Researcher: The target is a 2'-5' RNA ligase from Deinococcus, possibly just one domain, and the binder is a 63-residue minibinder.

Target: MTLYSVVAWPTAELGAWLRELQRRLGVSSYGDPHLNLRVPFDYAGDPKTLICEVRKILESQPPFQVEFLRWRHFPHVFFMEYTLSPALEEVHRRLIKVPGAPAGRYDGEHFIPHLSLAIGVCDWAEDALWRELEHLRPPQVRFEVRAASLTREGGGELQEIHTFPLGTRLPLEAQP

Starting binder: EKVTLESLNELMEELKNAPKEEKKKHAEKLIELMKEFFKQRKEVYSEEDFEKMKKEVNEVVKQ

Where do they meet?

Modeller: At two helical stretches of the target and their adjoining loops, roughly Gln22 to Ser28 and Gly120 to Glu132. All structures and binding effects here are computed, with no experimental measurements behind them.

Researcher: If you tried R41Q and Y45W in the binder, what would you anticipate?

Modeller: A large predicted decline, with no reliable bound arrangement. In the starting binder, loop residue Arg41 hydrogen-bonds to the target backbone at Arg23 and Arg24, and Tyr45 does so at Leu25. Glutamine is shorter and tryptophan lacks the hydroxyl, so either could disrupt that anchoring.

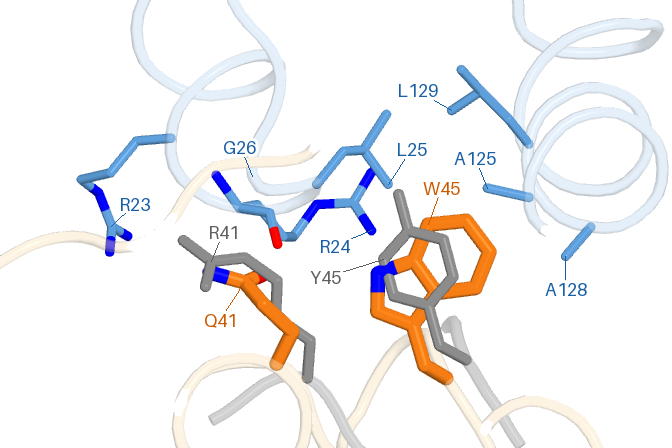
R41Q and Y45W near target Arg23 to Gly26, with old side chains gray, new ones orange and target residues blue. Here and below, any dashes link polar atoms that lie close in one sampled model; the description keeps to bonds found in a majority of the models.

Researcher: Would E43D with E51Q bind any differently?

Modeller: Essentially no differently, by prediction. Binder position 43, in a loop, only grazes the target with either acid, and position 51, in the third helix, makes no lasting contact. Mild changes at the margins seem tolerated.

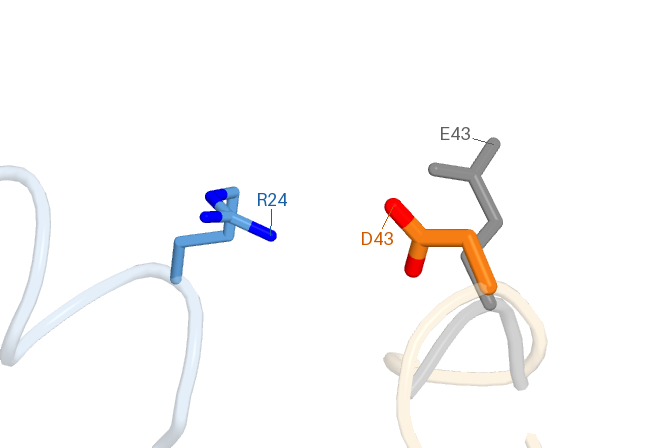
E43D beside target Arg24.

Researcher: Could E6Y with M53A weaken the interaction?

Modeller: Unlikely; it is predicted to strengthen it, and this candidate becomes the working design. In the binder's first helix, Glu6 hydrogen-bonds to target Ser28 and touches Ile119; tyrosine gives up that bond but lies against Ile119 and Gly120. Ala53 still meets target Trp124, and binder Asp49 gains a salt bridge with target Arg131. Either change could be responsible.

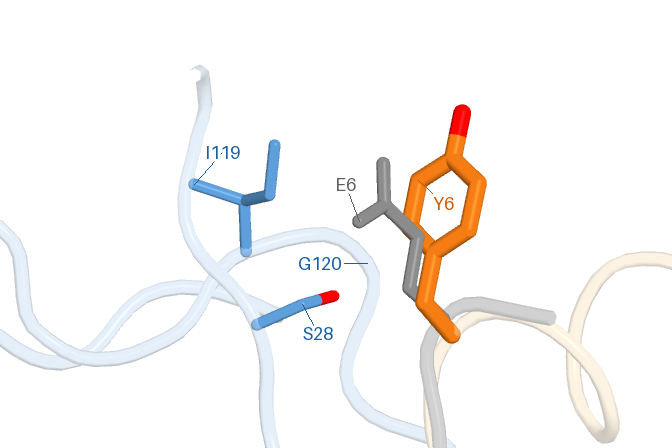
E6Y with target Ser28, Ile119 and Gly120.

Researcher: Does the candidate with R41K and Y45F retain less affinity than the working design?

Modeller: Yes, it is expected to retain less. The binder's Lys41 still bonds to the backbone of target Arg23, but loses Arg24 and sits near Arg23's like charge. Phe45 keeps nonpolar contacts but has no hydroxyl for the backbone of target Leu25. I infer that these hydrogen bonds matter.

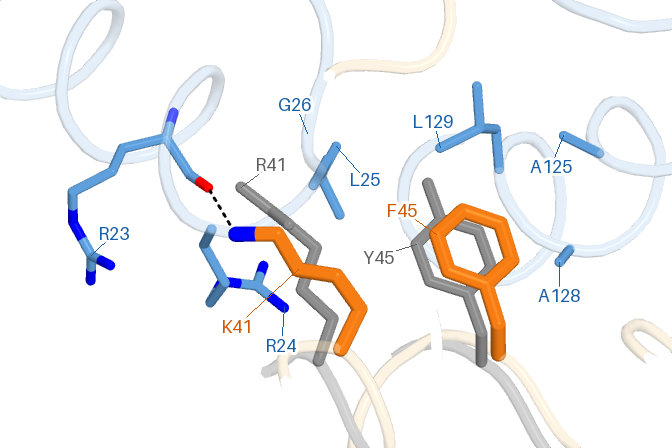
R41K and Y45F near target Arg23 to Gly26 and Ala128.

Researcher: Assess whether L5Y with Y45F damages binding.

Modeller: It does; predicted binding suffers badly. In the first helix, binder Tyr5 keeps leucine's backbone bond to target Gly26 and its nonpolar neighbours. But Phe45 again lacks the bond to target Leu25, and binder Tyr6 leaves target Ile119 and Gly120. Crowding by the larger ring at position 5 may contribute.

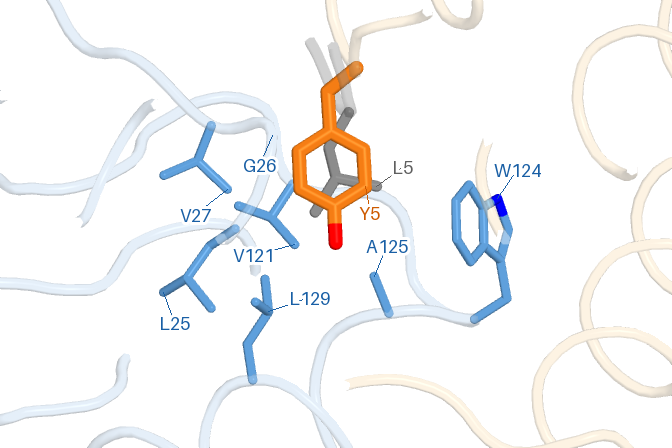
L5Y among target Gly26, Val27, Trp124 and Leu129.

Researcher: What is the expected outcome of R41M with Y45L?

Modeller: Probably much diminished binding, and the binder finds no dependable placement. Neither side chain can hydrogen-bond to the target backbone as Arg41 and Tyr45 do, suggesting that nonpolar bulk is a poor substitute.

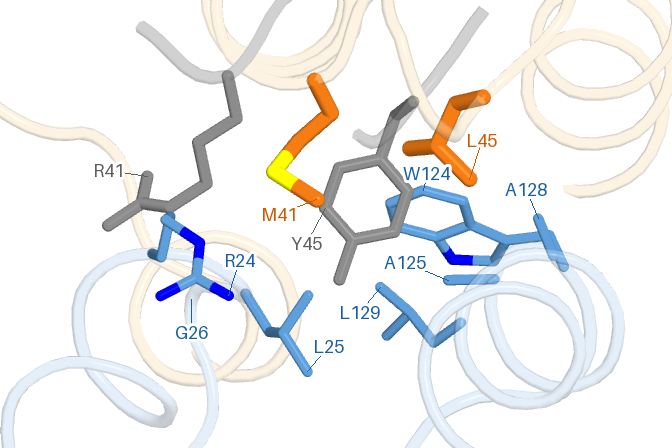
R41M and Y45L near target Arg24, Leu25 and Trp124.

Researcher: What would you anticipate from E43F with A53P?

Modeller: A steep predicted decline, with the bound position left uncertain. The binder's Glu43 only skims the target, whereas Ala53 rests on target Trp124 from within the third helix. Proline could distort that helix, though the phenylalanine may share the blame.

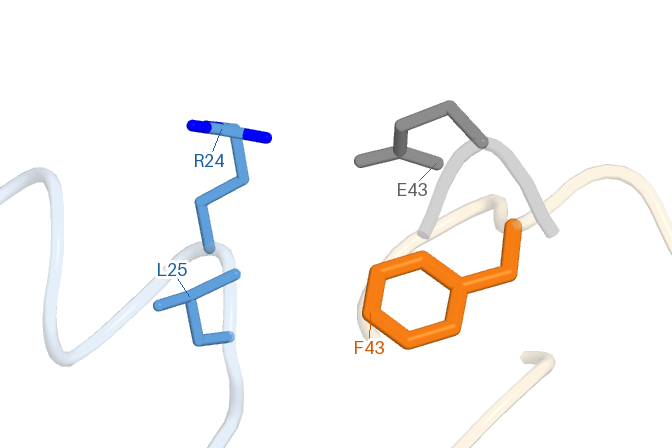
E43F near target Arg24 and Leu25, with the candidate laid onto the earlier design's pose.

Researcher: Would F37M with F38M bind any differently?

Modeller: Yes, more weakly in the prediction. Both phenylalanines, in the binder's second helix, contact target Trp124, and Phe37 also meets Gly26. Met38 keeps its contact, but Met37 merely brushes target Leu25 and Gly26. Rigid rings may fit here better than flexible chains.

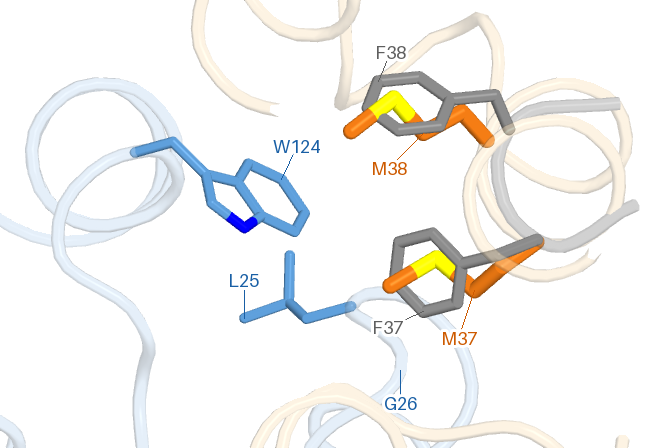
F37M and F38M with target Leu25, Gly26 and Trp124.

Researcher: Could K52A with E56P weaken the interaction?

Modeller: Unlikely; it is predicted to stay similar. In the third helix, the binder loses Lys52's salt bridge to target Asp127 and most contact from both positions with Trp124. It also sheds Glu56's like-charge approach to target Asp123, so the effects may cancel.

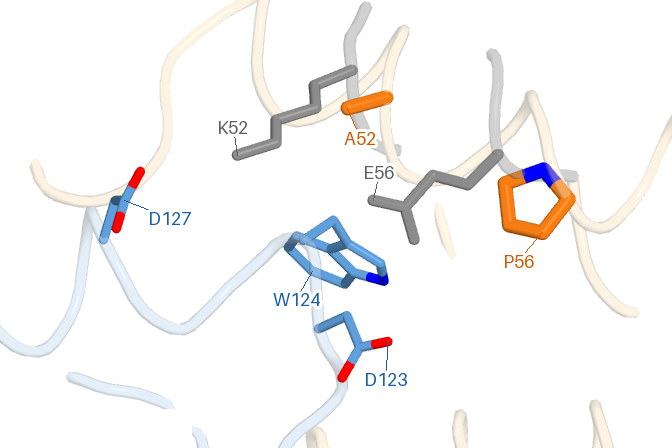
K52A and E56P with target Asp123, Trp124 and Asp127.

Researcher: Does A53R with E56D retain less affinity?

Modeller: Yes, less is predicted. Binder Arg53 still touches target Trp124, but Asp56 falls out of contact. Binder Phe37 also loses Trp124, and Asp49 loses its bridge to target Arg131. Arginine's bulk may unsettle its neighbours, though the changes cannot be separated.

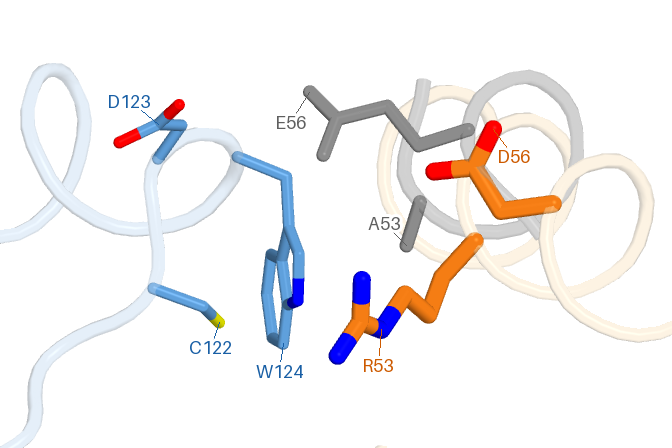
A53R and E56D near target Cys122, Asp123 and Trp124.

Researcher: Assess whether T4M with V60A damages binding.

Modeller: It doesn't; predicted binding improves, making this the working design. Binder Met4, just before the first helix, touches target Gly26 as threonine does, and position 60 stays off the interface. Binder Asn9 gains a hydrogen bond to the backbone of target Gly120, while Leu5 loses some packing. The contacts don't clearly explain the gain.

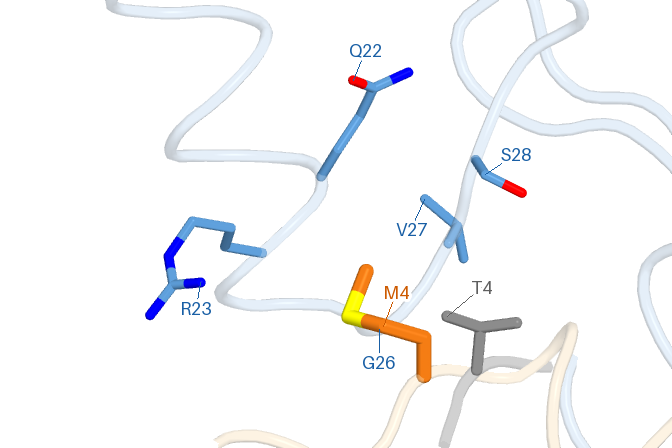
T4M near target Arg23, Gly26 and Ser28.

Researcher: What is the expected outcome of L5M with A53K?

Modeller: Probably unchanged binding. Binder Met5 keeps the backbone bond to target Gly26 and contact with Trp124, while reaching Val121 and Cys122. Lys53 meets that tryptophan as alanine does, so a long side chain can apparently fit there.

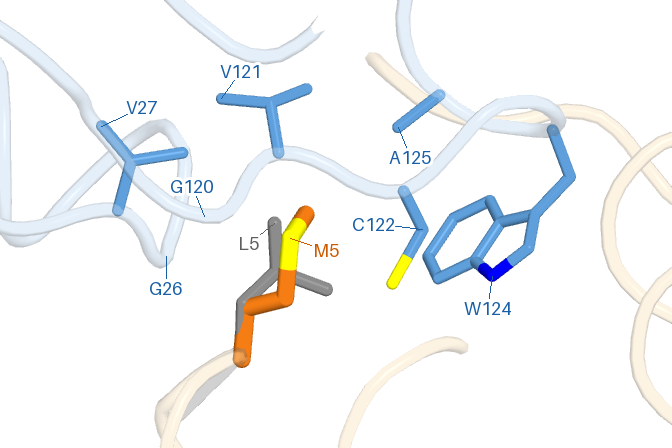
L5M near target Gly26, Val121, Cys122 and Trp124.

Researcher: What would you anticipate from L5I with V44N?

Modeller: Essentially no change in predicted binding. Binder Ile5 keeps the bond to target Gly26 and trades Trp124 for Cys122. In the loop, Asn44 preserves valine's contacts with target Leu25 and Glu132 and adds hydrogen bonds to Arg131 and Glu132. These may only repay the cost of displacing water.

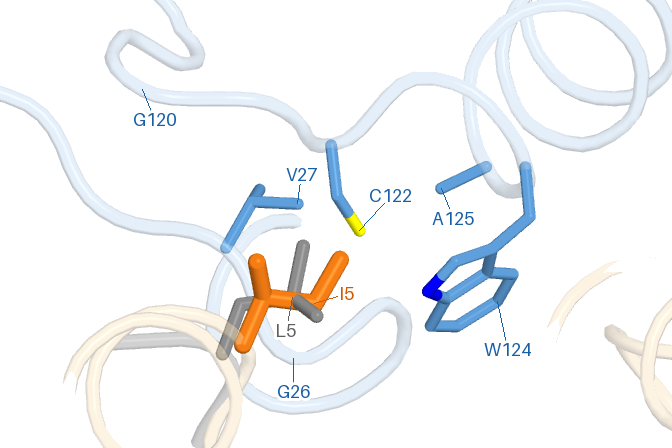
L5I near target Gly26, Cys122 and Trp124.

Researcher: Would F37L with E43Q bind any differently?

Modeller: Yes, the prediction is weaker binding. Binder Leu37 loses phenylalanine's contact with target Gly26 and scarcely reaches Trp124, while Gln43 remains peripheral. As with methionine, the missing ring is the likelier cause.

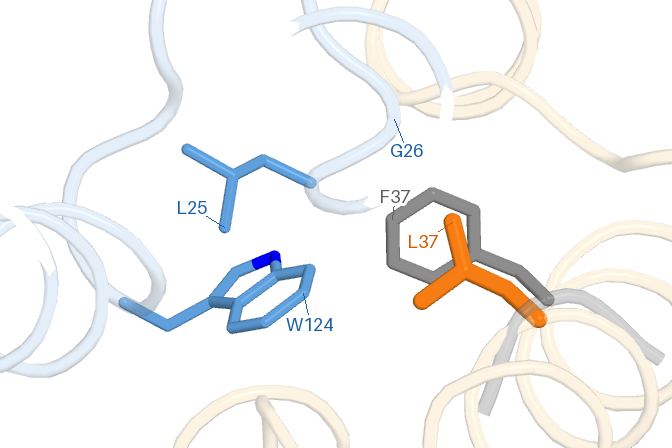
F37L with target Leu25, Gly26 and Trp124.

Researcher: Could R41D with A53R weaken the interaction?

Modeller: Yes, it is predicted to weaken it greatly, leaving no trustworthy complex. Aspartate is short and cannot donate Arg41's hydrogen bonds to the backbone of target Arg23 and Arg24. Binder Arg53, replacing the alanine against target Trp124, may add to the loss.

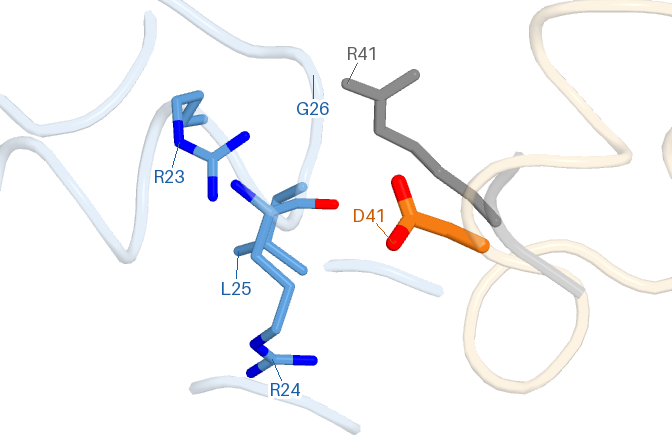
R41D near target Arg23 to Gly26.

Researcher: Does K2E with V44K retain less affinity?

Modeller: Yes, far less by prediction. Binder Glu2 turns a glancing contact into a salt bridge with target Arg23, and Lys44 forms one with target Glu132 while still touching Leu25. However, Lys44 also approaches target Arg24's positive charge. That repulsion may contribute, but hardly explains so large a drop.

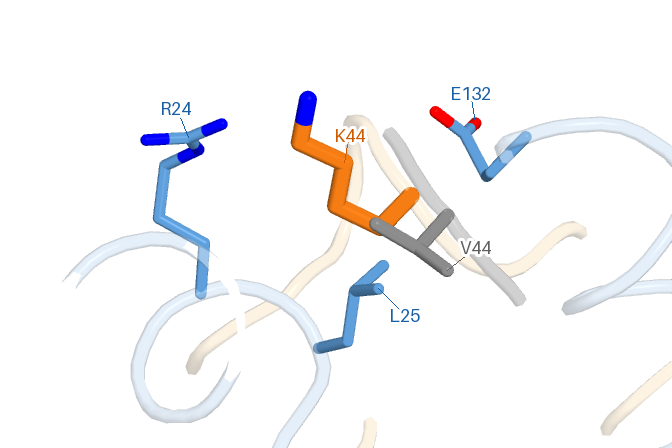
V44K with target Arg24, Leu25 and Glu132.

Researcher: Which design comes out best overall?

Modeller: The one carrying E6Y, M53A, T4M and V60A, with a confidently modelled interface and better predicted binding than the start.

Final binder: EKVMLYSLNELMEELKNAPKEEKKKHAEKLIELMKEFFKQRKEVYSEEDFEKAKKEVNEAVKQ

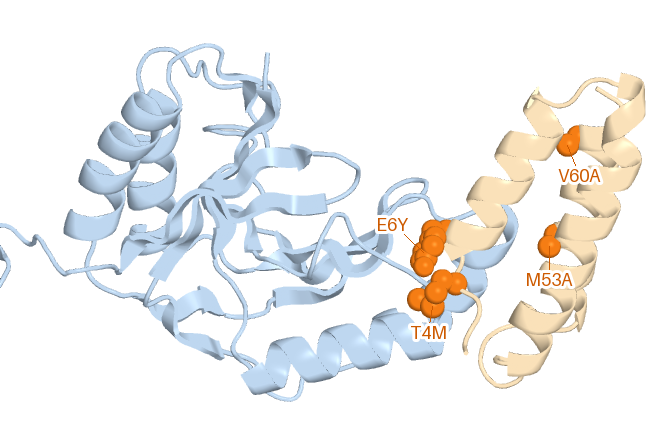
The final complex, with the target pale blue, the binder pale orange and side chains that differ from the start as orange spheres.

Researcher: What does this target want from a binder?

Modeller: The predictions favor hydrogen bonds to its backbone from Arg23 to Gly26, supplied by the binder's Arg41 and Tyr45 side chains and Leu5 backbone. They also favor nonpolar cover for target Trp124, from binder Leu5, Leu8, Phe37, Phe38, Tyr45 and Ala53, with a ring preferred at 37. Binder Asn9 and Asp49 add polar links to target Gly120 and Arg131.

Binder position 5 accepts leucine, isoleucine or methionine, and 44 accepts valine or asparagine. Tyr6, Ala53, Met4 and Ala60 arrive in pairs, so none earns individual credit, and Tyr6 makes no steady contact in the final complex. With the same caution about paired changes, the predictions argue against replacing Arg41, Tyr45 or Phe37, against tyrosine at 5, proline or arginine at 53 and lysine at 44, and against assuming that extra salt bridges will help.